Designing a minibinder against an archaeal DUF59 protein

A loop tyrosine, offering both an aromatic face and hydrogen-bonding groups, marks the site addressed here on a DUF59 domain-containing protein from Archaea. Beside it lies a hydrophobic surface bordered by charged side chains. All structures and binding outcomes described here come from computation, not measurement.

The target sequence is: MPMMTDLAEEVRKALAKLRNPVSNAPEIFLECDVVIEKMGENILHIILYARDPYSPKLLIYAEAAKRIASKTPGVAKVYVEVRNHFMAEQINLMLNG

The starting design, a 91-residue minibinder, is: MKKSKLKFDEDIFLFEDDDDLDILSKLIRLFMFFIRKEIKMLKHKKKKLKKKKDDDDDDVEEIEKTIKHLEDALEELKQILIYVEKIKDKN

Binder helix 1 reaches target L18, E63 and R67. Helix 2 lays hydrophobic side chains across target P56, L59, I60, M87 and M94, while helix 3 covers the tyrosine, Y54, and its neighbors. Each step edits the best binder so far, called the reference.

Step 1. K7A is predicted to be neutral, so the starting design remains the reference. Binder K7 sits in a loop and only grazes target P21, and the alanine cannot be placed reliably. The lysine probably contributes little to the interface.

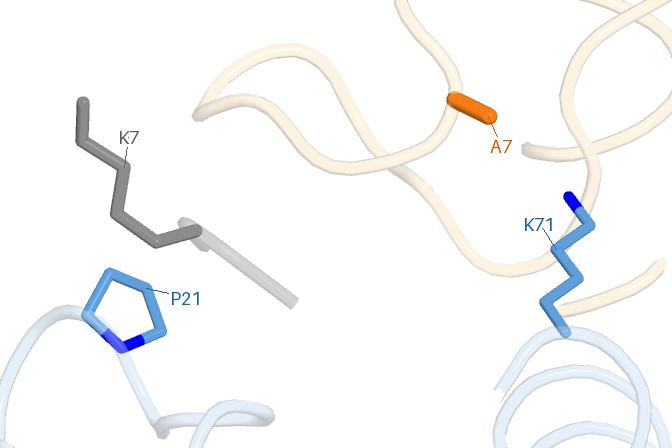
K7A near target P21 and K71, with the variant laid onto the earlier pose, the old side chain in gray, the new one in orange and target residues in blue. These views use one predicted model apiece and draw its polar contacts as dashes; the text follows the consensus of the predictions, so the two can differ.

Step 2. D11A, L30F and I35T together are predicted to be beneficial, and all are carried forward. In helix 1, D11 hardly reaches target L18, whereas A11 packs against target L18 and Y61 and hydrogen-bonds through its backbone to E27. In helix 2, F30 extends the leucine's contact with target M94 to M87 and Q90, while position 35 stays peripheral. The pose shifts, and binder D9 gains a salt bridge to target K57, though it also nears the like-charged E27. Better nonpolar packing plausibly helps, but no single edit can take the credit.

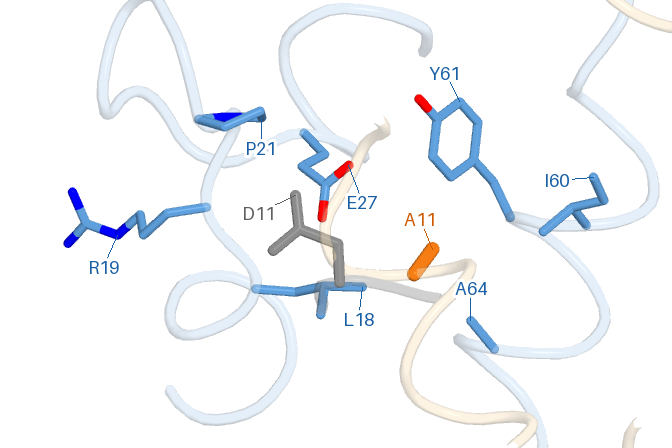
D11A with target L18, E27 and Y61.

Step 3. The combination of E10W, L24Y, F30Y and T66W is predicted to be strongly deleterious. In the reference, E10 hydrogen-bonds to target R19 and E27, L24 rests on target I60, F30 lies against the target's methionines and T66 meets target Y54. None of the replacements has a dependable position. All are larger, so crowding is a possible cause.

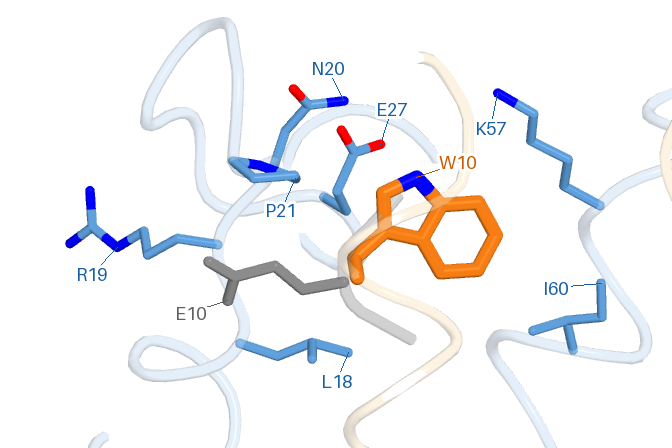
E10W with target L18, R19 and E27.

Step 4. L14M, F30I and E38S are predicted to be deleterious as a set. They replace a leucine nestled among target L18, A64 and I68, the ring over target M87, Q90 and M94, and a glutamate against target F86. The variant's placement is uncertain, so contacts cannot show which change matters.

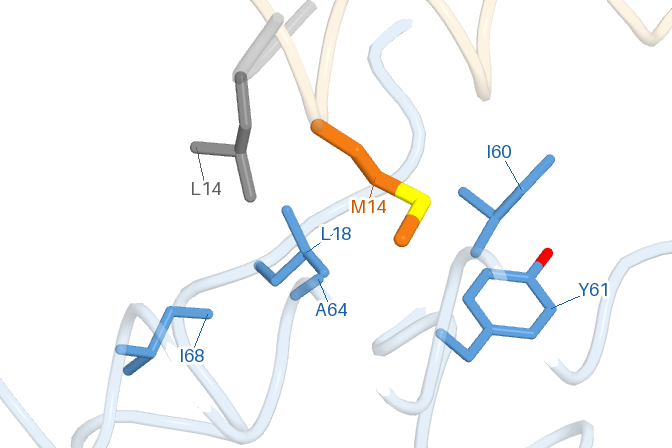
L14M with target L18, A64 and I68.

Step 5. Making D9L, E10P and F30L is predicted to be neutral, and the reference stands. Binder L9 still packs against target K57 and Y61 but gives up the aspartate's salt bridge and hydrogen bonds. P10, lacking a backbone NH, trades hydrogen bonds for packing that takes in target P21 and E27, and L30 reaches only target M94. Removing acidic side chains near target E27 may relieve enough repulsion to offset these losses.

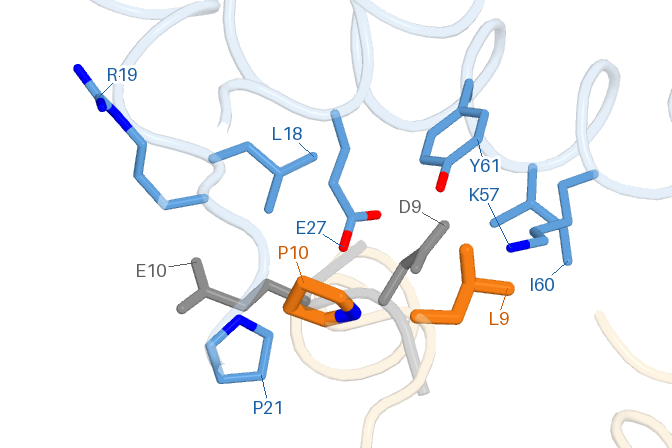
D9L and E10P with target P21, E27, K57 and Y61.

Step 6. D20E, K48R, A73S and L77A are predicted to be strongly beneficial, giving a new reference. The longer E20 keeps the salt bridge to target R67 and adds packing against it. In helix 3, S73 exchanges alanine's contact with target P56 for a hydrogen bond to the backbone of target Y54, while A77 still touches P56. Position 48 makes no lasting contact either way. Binder F31 gains target Y54 and F86, so a smaller residue at 77 may let the helices settle closer, although the edits are not tested separately.

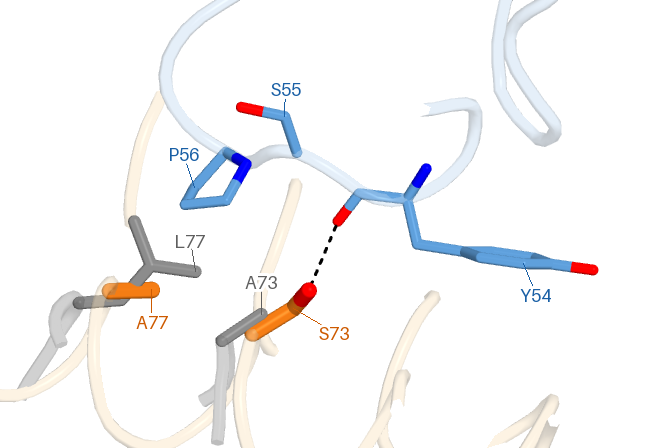
A73S and L77A with target Y54, S55 and P56.

Step 7. Together, E10A, L70F and I80R are predicted to be strongly deleterious. Binder A10 keeps the backbone hydrogen bond to target E27 but loses target L18 and R19, while F70 meets the same partners as the leucine. R80 abandons target I60 and brings a positive charge close to target K57. That repulsion and the lost packing are both plausible causes.

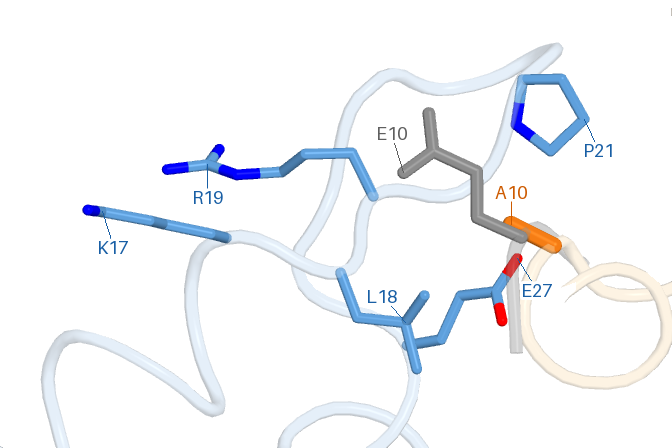
E10A with target L18, R19 and E27.

Step 8. The set D9K, E10D, F31L and S73I is predicted to be deleterious. The pose shifts, and binder positions 9 and 10 lose their hold on the target. L31 retains target P56, F86 and M87 but not the ring's reach to Y54, S55, L59 and H85. I73 packs against target Y54 and P56 without the serine's hydrogen bond. The cost probably reflects several of these losses.

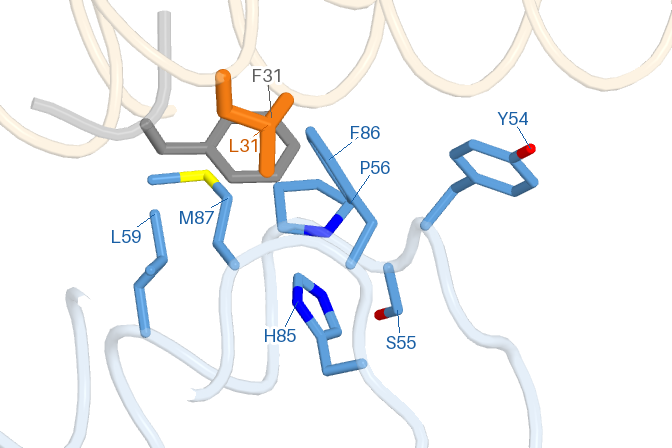
F31L with target Y54, P56, L59, F86 and M87.

Step 9. L24F alone is predicted to be deleterious. The ring in helix 2 keeps the leucine's contact with target I60 and adds E63. Elsewhere, however, binder D9 loses its hydrogen bond to target Y61, and binder E10 loses its bond to the backbone of target R19. Extra bulk here seems to disturb the seating around helix 1, so a local gain in contact need not improve the whole interface.

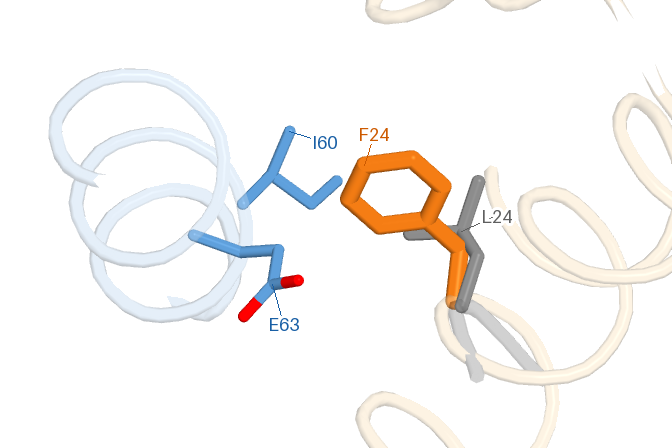
L24F with target I60 and E63.

Step 10. A11M, F30Q, F31I and T35I are jointly predicted to be strongly deleterious. Binder M11 reaches target L18 and I60, and I35 finds target Y54. But Q30 keeps only target M87, and I31 only target P56, H85 and F86. As the pose shifts, binder D9 also loses its salt bridge to target K57. The added packing apparently cannot make up for these losses.

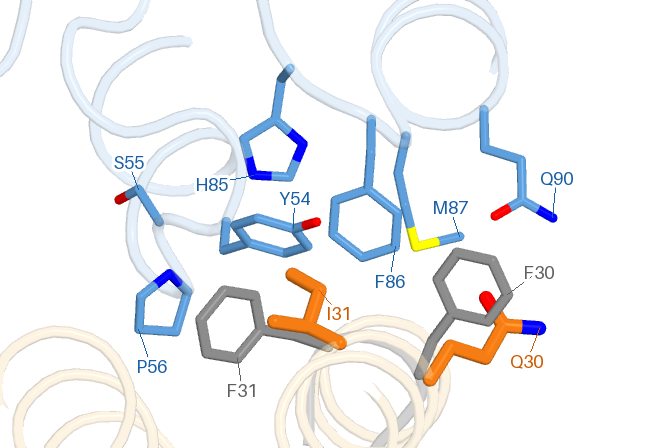
F31I and F30Q with target P56, F86, M87 and Q90, with the old binder laid onto the new pose.

Step 11. Combining L24F, F31V and E38Y is predicted to be strongly deleterious. The original side chains cover target I60, the patch around P56 and M87, and F86, respectively, and their replacements cannot be located with confidence. L24F is already unfavorable alone, and valine is probably too short to fill the space left by binder F31.

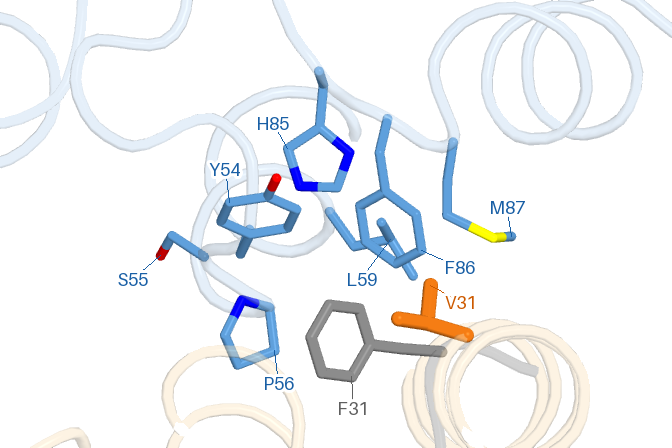
F31V with target Y54, P56, L59, F86 and M87.

Step 12. H69F, L70M and E76V, all in helix 3, are predicted to be strongly deleterious. In the reference, H69 hydrogen-bonds to target D52, L70 lies against target Y54 and F86, and E76 forms a salt bridge with target K57. No trustworthy arrangement emerges for the variant. Phenylalanine and valine side chains cannot make those polar interactions, which may explain the result.

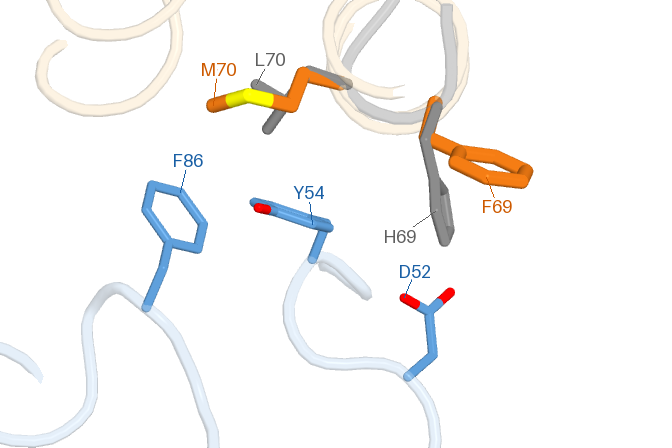
L70M and H69F with target D52, Y54 and F86.

Step 13. The effect of E10A, A11V, H69I and E76D is predicted to be deleterious. Binder V11 adds packing against target L18 and I60, but A10 loses target R19. I69 stays on target Y54 without bonding to D52, and D76 loses the salt bridge to target K57. Aspartate has glutamate's charge but is one carbon shorter, suggesting that reach matters at position 76.

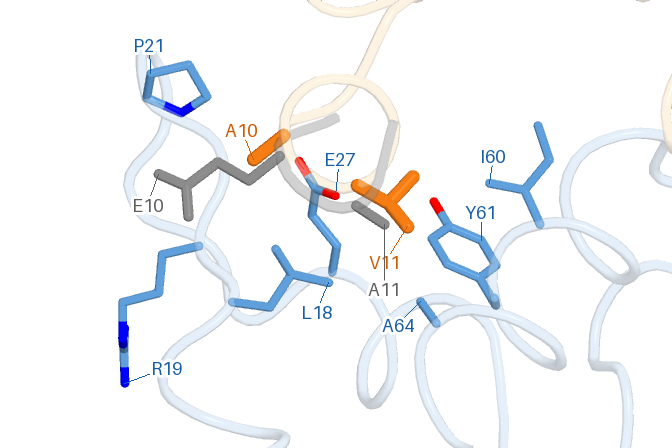
A11V and E10A with target L18, R19, E27, I60 and Y61.

Step 14. On its own, F15A is predicted to be deleterious. The helix 1 phenylalanine lies against target E63 and R67, whereas alanine only brushes R67. Binder D9 also loses its polar links to target K57 and Y61. Charged side chains have nonpolar stems, and a ring resting on them probably helps hold this part of the binder in place.

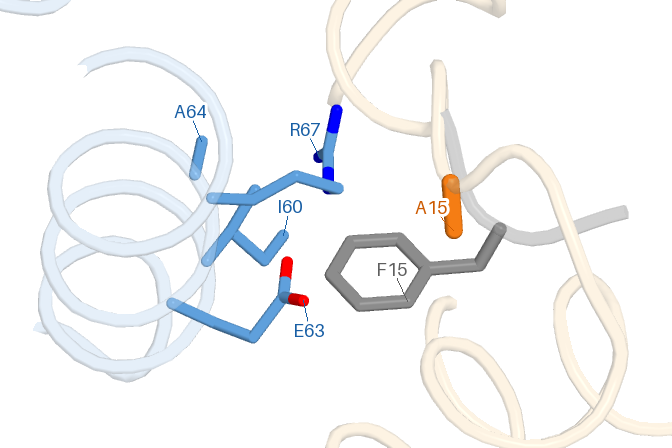
F15A with target E63, A64 and R67.

Step 15. K7V, F8M, L14I and L70N are predicted to be strongly deleterious in combination. Binder loop residues K7 and F8 only skim target P21, while L14 and L70 sit on hydrophobic patches around target A64 and F86, respectively. The new geometry is unresolved. Altered branching at 14 and a polar amide at 70 are likelier causes than the loop edits.

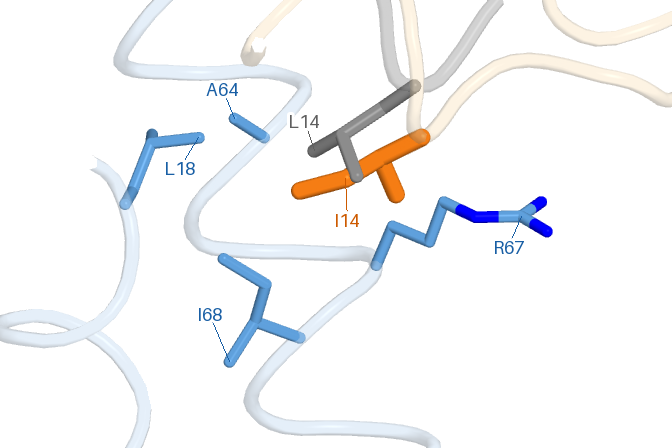
L14I with target L18, A64 and I68.

Step 16. D18L is predicted to be beneficial and joins the reference. The helix 1 aspartate has no persistent partner, whereas the leucine packs against target R67. Binder F15 gains target A64, although binder I12 and I23 lose contact with target I60 and E63, respectively. With binder E20 already pairing with the arginine's charge, covering its nonpolar stem seems more useful than offering another acid.

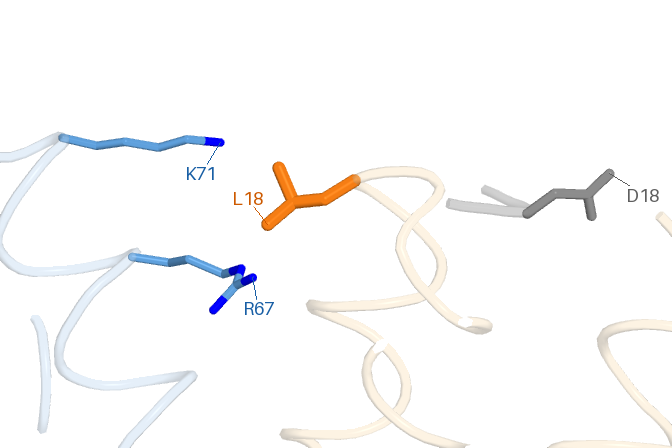
D18L with target R67 and K71, with the old binder laid onto the new pose.

Step 17. As a group, L6F, L18Q, L24F and I80L are predicted to be strongly deleterious. Binder Q18 gives up the packing against target R67, and F24 again reaches target E63, which binder F15 now loses. F6 makes no sustained contact where the leucine was already marginal, and L80 moves from the fringe of target K57 and I60 onto P56. Steps 9 and 16 make positions 24 and 18 the likely contributors.

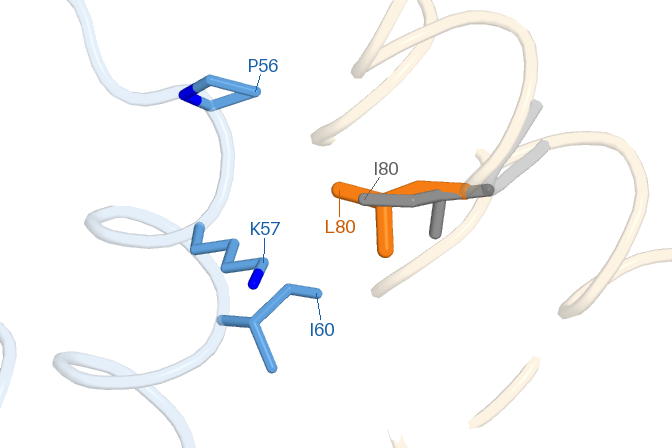
I80L with target P56, K57 and I60.

Step 18. Introducing D9E, L27R and T35L is predicted to be strongly deleterious. In helix 2, R27 forms a salt bridge with target E63 but loses the leucine's packing against target L59, while L35 settles on target F86. Binder E9 keeps none of the aspartate's contacts, and binder L18 leaves target R67. A new charge pair seems poor compensation for disrupting the hydrophobic center and the loop.

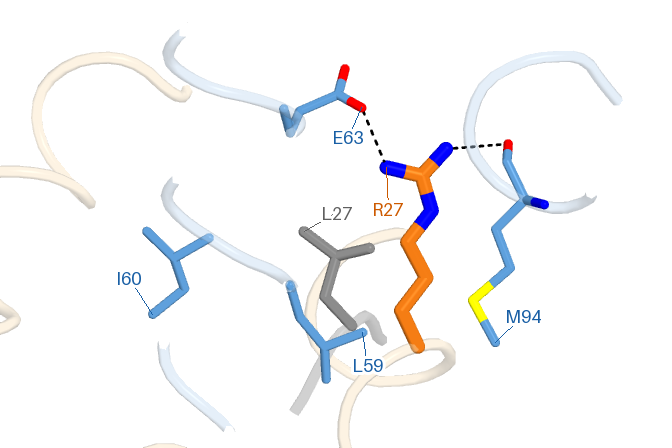
L27R with target L59, E63 and M94.

Step 19. D9E, T35L, R36K and L70A are predicted to be deleterious, leaving the reference unchanged. Binder E9 again disengages, and binder L18 again loses target R67. L35 packs against target Y54 and F86, but A70 no longer reaches F86, and position 36 has no stable contact before or after. The edits shared with step 18, D9E and T35L, fall under suspicion, though neither is isolated.

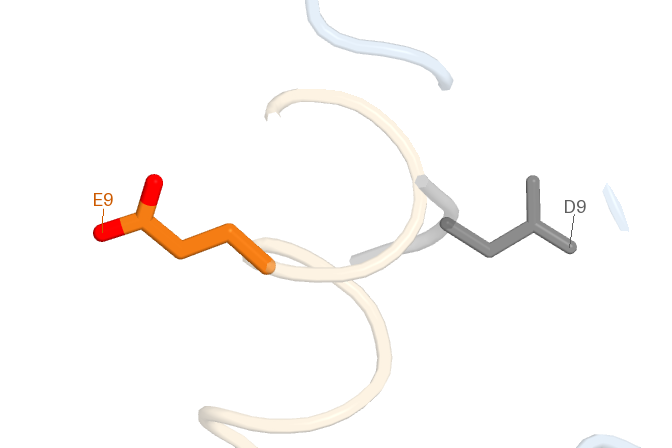
D9E with the old binder laid onto the new pose and no target residue close enough to draw.

The best design overall comes from step 16 and carries D11A, D18L, D20E, L30F, I35T, K48R, A73S and L77A. Together these edits are predicted to be strongly beneficial relative to the start, and the interface is modelled with confidence.

Its sequence is: MKKSKLKFDEAIFLFEDLDELDILSKLIRFFMFFTRKEIKMLKHKKKRLKKKKDDDDDDVEEIEKTIKHLEDSLEEAKQILIYVEKIKDKN

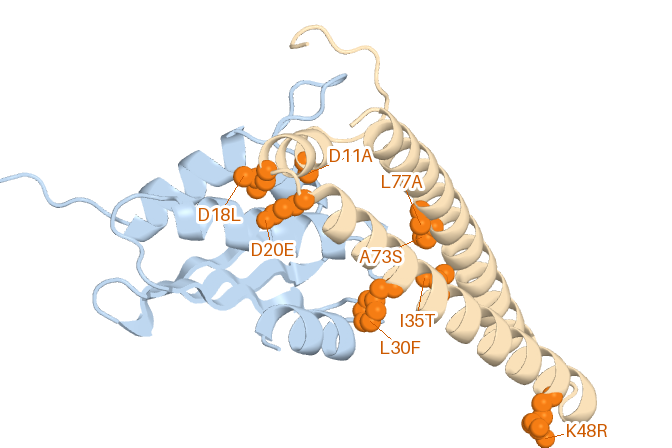
The final complex, with the target in pale blue, the binder in pale orange and side chains that differ from the start as orange spheres.

The predictions favor a binder whose helix 2 supplies a closely fitted hydrophobic center: leucine at 24 on target I60, leucine at 27 on target L59 and M94, and phenylalanine at 31 spanning the target loops that carry Y54 and F86. Phenylalanine at 30 broadens this surface, though leucine is tolerated in one combination. Around target R67, they favor nonpolar cover from binder F15 and L18, each supported by a single edit, alongside a salt bridge from E20.

The remaining preferences rest on grouped edits and are less certain. Helix 1 does well with alanine at 11 and leucine at 14. Helix 3 does well with leucine at 70, a small residue at 77 and polar partners of suitable reach: histidine at 69 for target D52, serine at 73 for the backbone of target Y54, and glutamate at 76 for target K57. The predictions argue against aromatic bulk at 24, smaller side chains at 15 or 31, arginine at 27 or 80, and giving up the polar contacts of helix 3 for hydrophobic ones.